User: A lone aromatic residue, a phenylalanine, stands out in a helical site on the flagellar FliJ protein from Lachnospiraceae. What does a nanobody need to bind there?

Target: MQKLLPSEQIAEFLDFLQECQSIYKTNIQEVWKYDKRQQDQLHDLEFAMDYKERCRIGTRVHNERLARRACKDQAEMTEEIAKFCSDKQNKQFLDKLKGLVERQRRAEEYLTGERHYNRRGGDAEC

Starting nanobody: QVKLQQSGGGLVQPGGSLRLSCAASESLLGFFSLGWYRQAPGNQRELVATIKGSGSTNYADSVKGRFTISRDNAKNTVYLQMNNLEPGDTAVYYCNLKRLGFSGGFADYWGQGTQVTVSS

Expert: Every structure and binding outcome here is predicted by a model, not measured. Numbering runs sequentially along each chain, without an antibody scheme.

That phenylalanine is target F16, which meets binder F32 in the CDR1 loop and L100 in CDR3. Nearby, the binder's CDR2 hydrogen-bonds to target E19.

User: True or false: L29D+L100I is predicted to weaken binding.

Expert: True, by a wide margin. Binder L29 originally rests against target E30, and L100 against target F16 and M77. The variant cannot be placed reliably, so its contacts are unknown. An aspartate might repel target E30, but this pair cannot separate the two mutations.

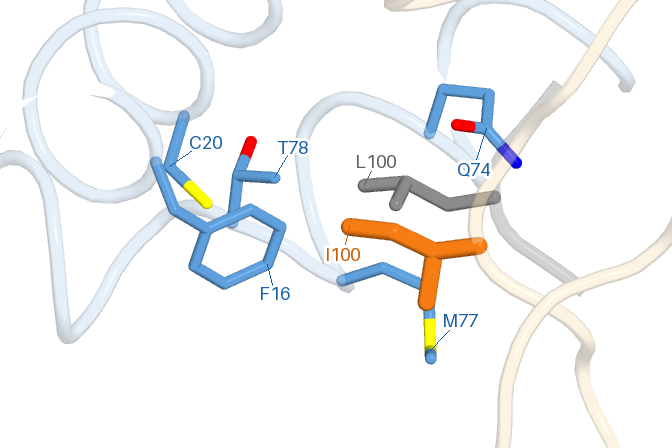
L100I near target F16 and M77, with the old side chain gray, the new one orange and target residues blue. Each close-up shows one of several predicted models, with close polar atoms joined by dashes; the text goes by what most predictions agree on, which may be fewer bonds.

User: Is predicted binding preserved, improved or reduced following R99F+L100I?

Expert: Greatly reduced. Binder R99 lies against target Q74, and phenylalanine replaces its flexible, charged side chain with a rigid ring. That may suit a polar neighbor poorly, though again there is no dependable structure to inspect.

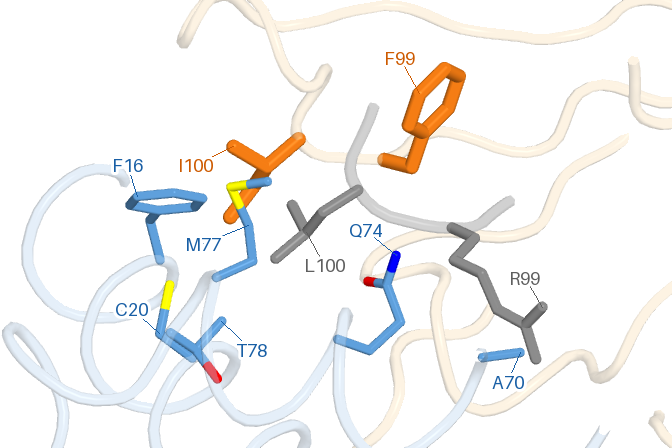
R99F+L100I with target F16, Q74 and M77.

User: Should I expect S33T+L100V to leave binding intact, or change it?

Expert: Expect a change, much for the worse. Binder S33 has no consistent target contact, while valine shortens the side chain reaching target F16 and M77. Lost reach or an altered loop could be responsible, but the model settles on no clear arrangement.

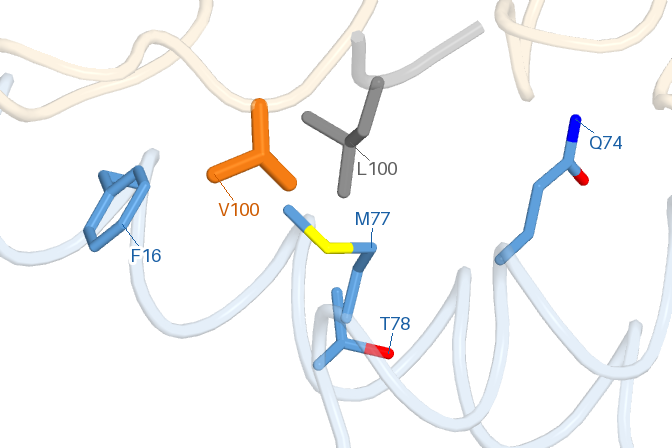
L100V beside target F16 and M77.

User: Does L100I alone bind less well than the starting design in the model?

Expert: No, about as well. Isoleucine keeps the contact with target F16 and loses M77. This suggests that the earlier losses involving L100I come from L29D and R99F, alone or in combination with it. The starting design remains the best design so far.

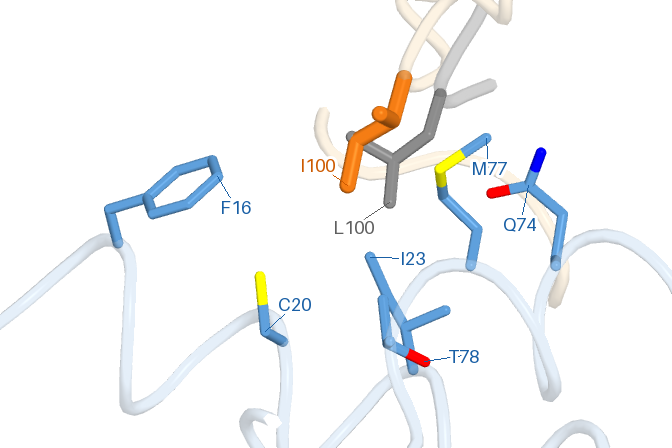
L100I among target F16, I23 and M77.

User: Is L29I+F32M expected to enhance or reduce affinity?

Expert: It is expected to enhance it. Where binder L29 meets only target E30, I29 adds target T26 and N27, with a backbone hydrogen bond to N27. Binder M32 retains target F16 and E19 and also reaches C20 and I23, perhaps because a flexible chain fits this largely hydrophobic patch better than a ring. Either mutation could supply the gain, and both are carried forward.

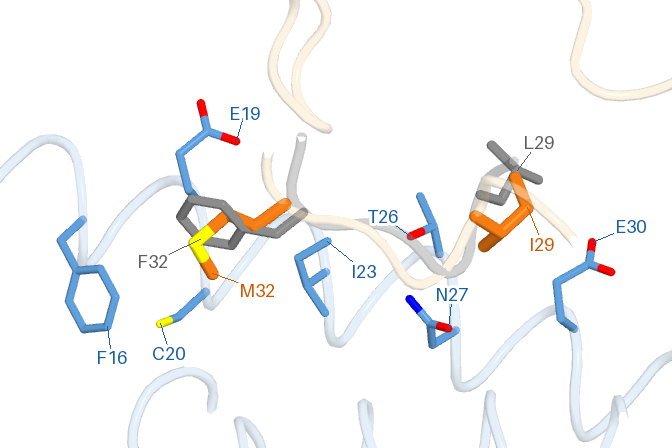
L29I+F32M along target F16, C20, I23, T26 and N27.

User: Is I29L+S54N a stronger or weaker binder than the best design so far?

Expert: Far weaker, the model predicts. Leucine keeps target E30 and the backbone bond to N27 but no longer packs against T26 or N27. Binder S54 hydrogen-bonds to target E19 through backbone and side chain, whereas N54 only grazes that area. Contacts between CDR3 and target Q74 also vanish, so the damage may be spread across the interface.

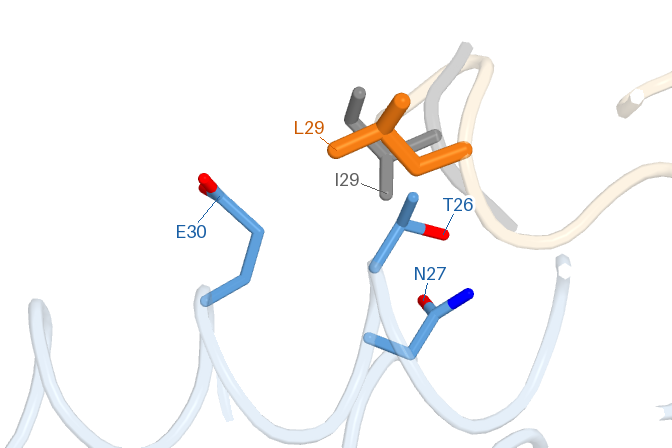
I29L facing target T26, N27 and E30.

User: True or false: I29P+L100R lowers predicted affinity.

Expert: True, sharply. Binder I29 and L100 make backbone hydrogen bonds to target N27 and Q74, respectively, but the variant has no trustworthy placement. Proline may distort CDR1, and arginine would bring a charge to hydrophobic target F16 and M77.

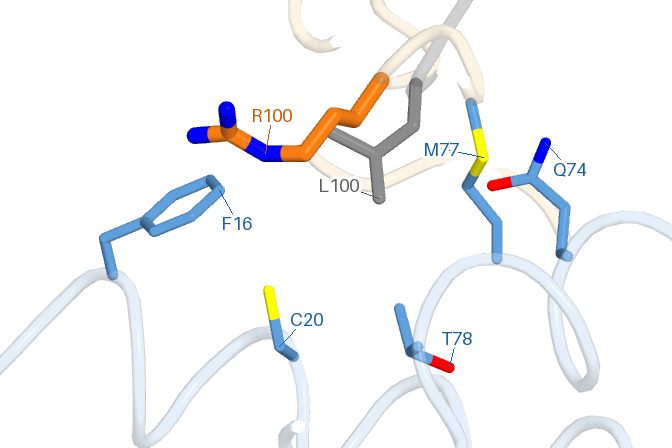
L100R overlaid on the earlier design's pose, near target F16, Q74 and M77.

User: Does G101W preserve, improve or reduce modelled binding?

Expert: It reduces it severely. Both glycine and tryptophan merely brush target M77, so the ring adds little, and binder R99 loses target Q74. The loop may need glycine's flexibility or small size.

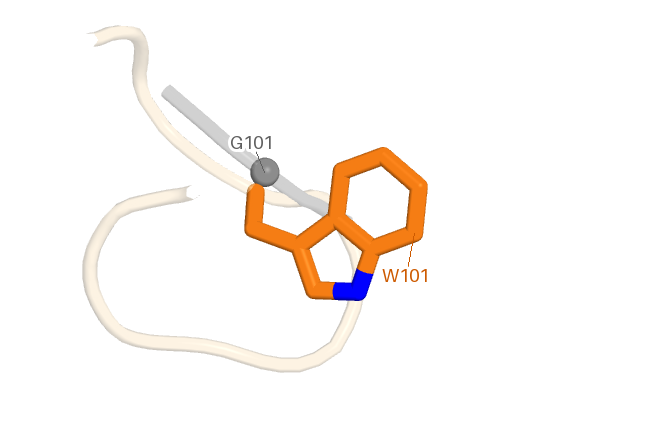
G101W, with no target residue close enough to be drawn.

User: Should I expect I29T+G30N to change binding or leave it intact?

Expert: Expect it to stay roughly intact. Threonine keeps target T26, E30 and the backbone bond to N27, trading its packing against N27 for another hydrogen bond. Binder G30 hardly reaches the target, while N30 bonds to target N27 and leans on A70. The new bonds may only repay the cost of taking polar groups out of water. Neither mutation is kept.

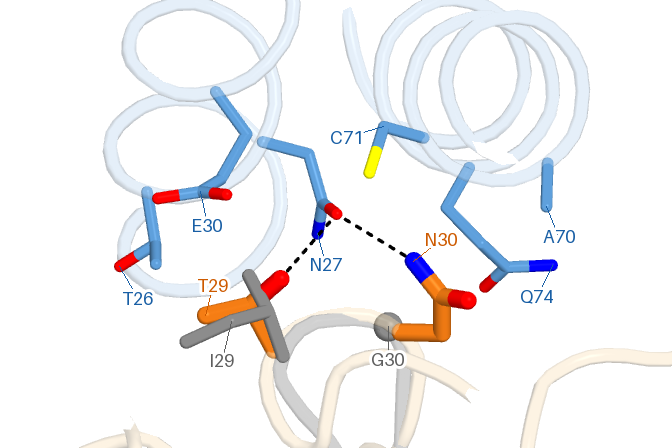
I29T+G30N near target T26, N27, E30 and A70.

User: Is I29Y+S54H predicted to bind less well than the best design so far?

Expert: Yes, much less well. Tyrosine retains most of isoleucine's contacts, apart from the packing against target N27. Histidine gains a hydrogen bond to target D15 and rests on Q18 and E19, but lacks serine's side-chain bond to E19. Binder K52 loses target E19 too. Both variants replacing S54 thus point to its bond mattering, although neither isolates it.

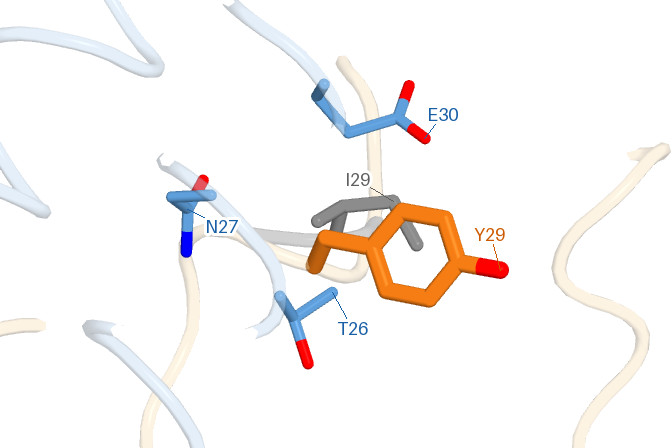
I29Y beside target T26, N27 and E30.

User: Is F102L expected to be affinity-enhancing or affinity-reducing?

Expert: It is expected to be neither. Leucine lies against target D73 and M77 just as phenylalanine does, so the ring appears dispensable. The best design so far is unchanged.

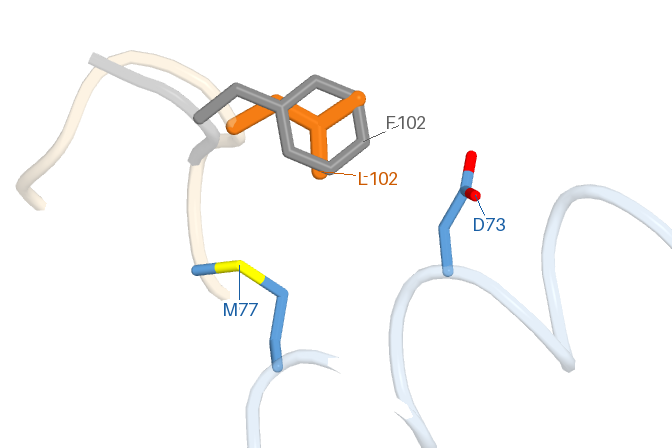
F102L with target D73 and M77.

User: Is the G53N variant a stronger or weaker binder?

Expert: Stronger in the prediction, and it becomes the best design so far. Binder G53 only skims target E19 and S22. Asparagine makes a backbone hydrogen bond to target E19, hydrogen-bonds to S22 and T26, and fits against S22 and I23. Its amide seems well matched to those two hydroxyl groups, one helical turn apart.

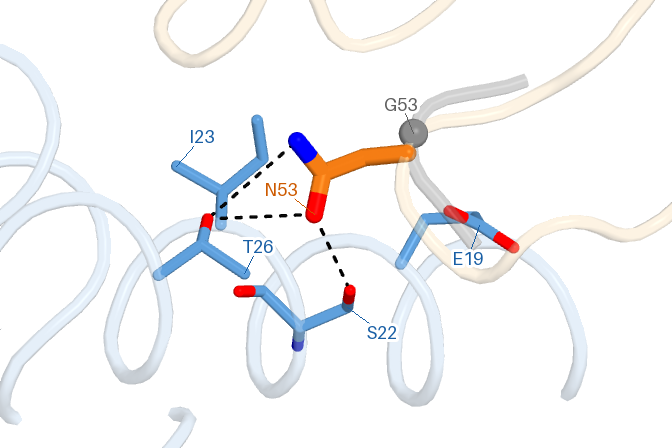
G53N alongside target E19, S22, I23 and T26.

User: True or false: L100Q+G101S weakens computed binding.

Expert: True. Glutamine keeps target M77 but gives up F16 and the backbone bond to Q74, while serine, like glycine, scarcely meets M77. The binder's CDR1 also loses contacts with target C20, I23 and T26. A polar side chain beside F16, a less flexible loop, or both could explain it.

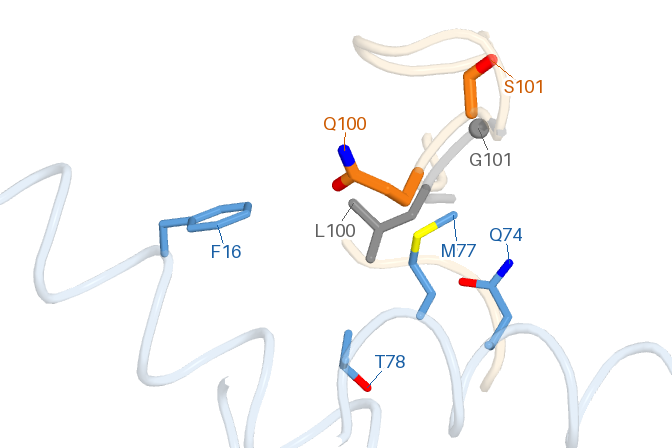
L100Q+G101S near target F16, Q74 and M77.

User: Is predicted binding preserved, improved or reduced following G30V+F102L?

Expert: Improved, and both mutations are kept. Valine sits against target A70 and C71, where glycine offers no side chain. Binder I29 gains target C71 and loses T26, while binder L102 keeps target D73 and M77. Since F102L alone makes little difference in an earlier design, valine's hydrophobic contact is the likelier cause.

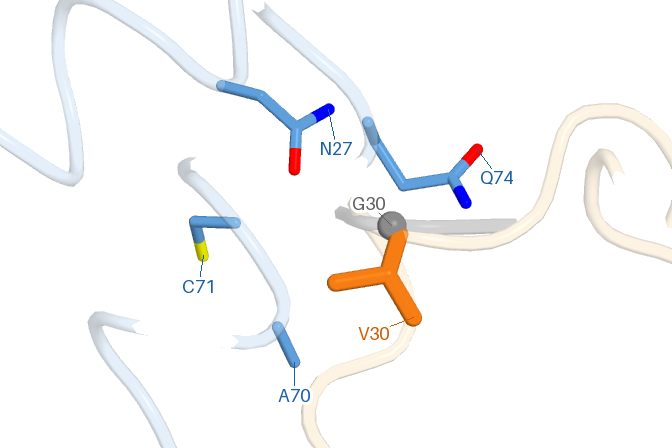
G30V among target N27, A70, C71 and Q74.

User: Should I expect I29K+N53I to leave binding intact, or change it?

Expert: Expect it to remain about the same. Lysine forms a salt bridge with target E30, picks up T26 and keeps the backbone bond to N27, but stops packing on N27 and C71. Isoleucine covers target E19, S22 and I23 without asparagine's hydrogen bonds. Elsewhere, binder K52 loses a salt bridge to target D15, S54 a backbone bond to target S22, and R99 its contact with target Q74. Gains and losses plausibly cancel, and the variant is not kept.

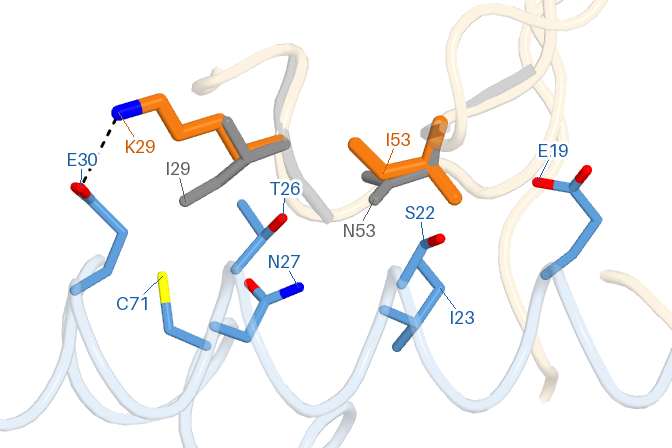
I29K+N53I with target E19, S22, I23, N27 and E30.

User: Which design is best overall?

Expert: The one carrying L29I+G30V+F32M+G53N+F102L, which is predicted to bind far better than the start and has a confidently modelled interface.

Its sequence: QVKLQQSGGGLVQPGGSLRLSCAASESLIVFMSLGWYRQAPGNQRELVATIKNSGSTNYADSVKGRFTISRDNAKNTVYLQMNNLEPGDTAVYYCNLKRLGLSGGFADYWGQGTQVTVSS

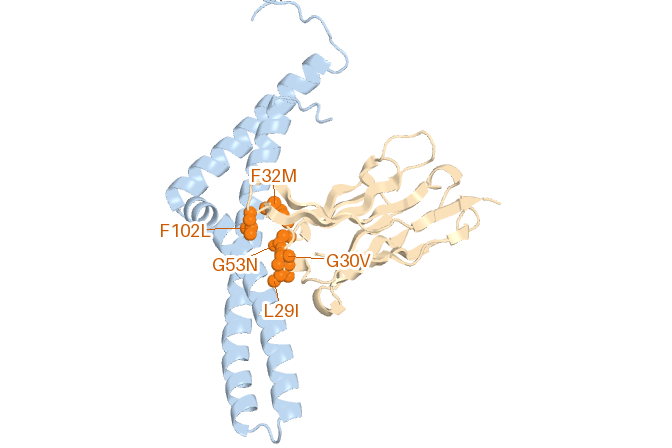
The final complex, with the target pale blue, the binder pale orange and side chains that differ from the start as orange spheres.

User: What does this target want from a binder?

Expert: The predictions favor nonpolar side chains of modest size on its hydrophobic surface: binder M32 and L100 around target F16, V30 against target A70 and C71, and leucine or phenylalanine at 102 against target M77. Binder F106 also meets target F16. Binder position 29 suits isoleucine with a backbone bond to target N27, though threonine and lysine are tolerated in paired mutations.

On the polar surface, they favor binder N53 bonding to target S22 and T26, a small S54 bonding to target E19, and K52 pairing with target D15.

They discourage bulk at binder G101. With less certainty, because the mutations come in pairs, they also disfavor replacing binder S54 or R99, polar or charged residues at 100, and aspartate, proline or tyrosine at 29.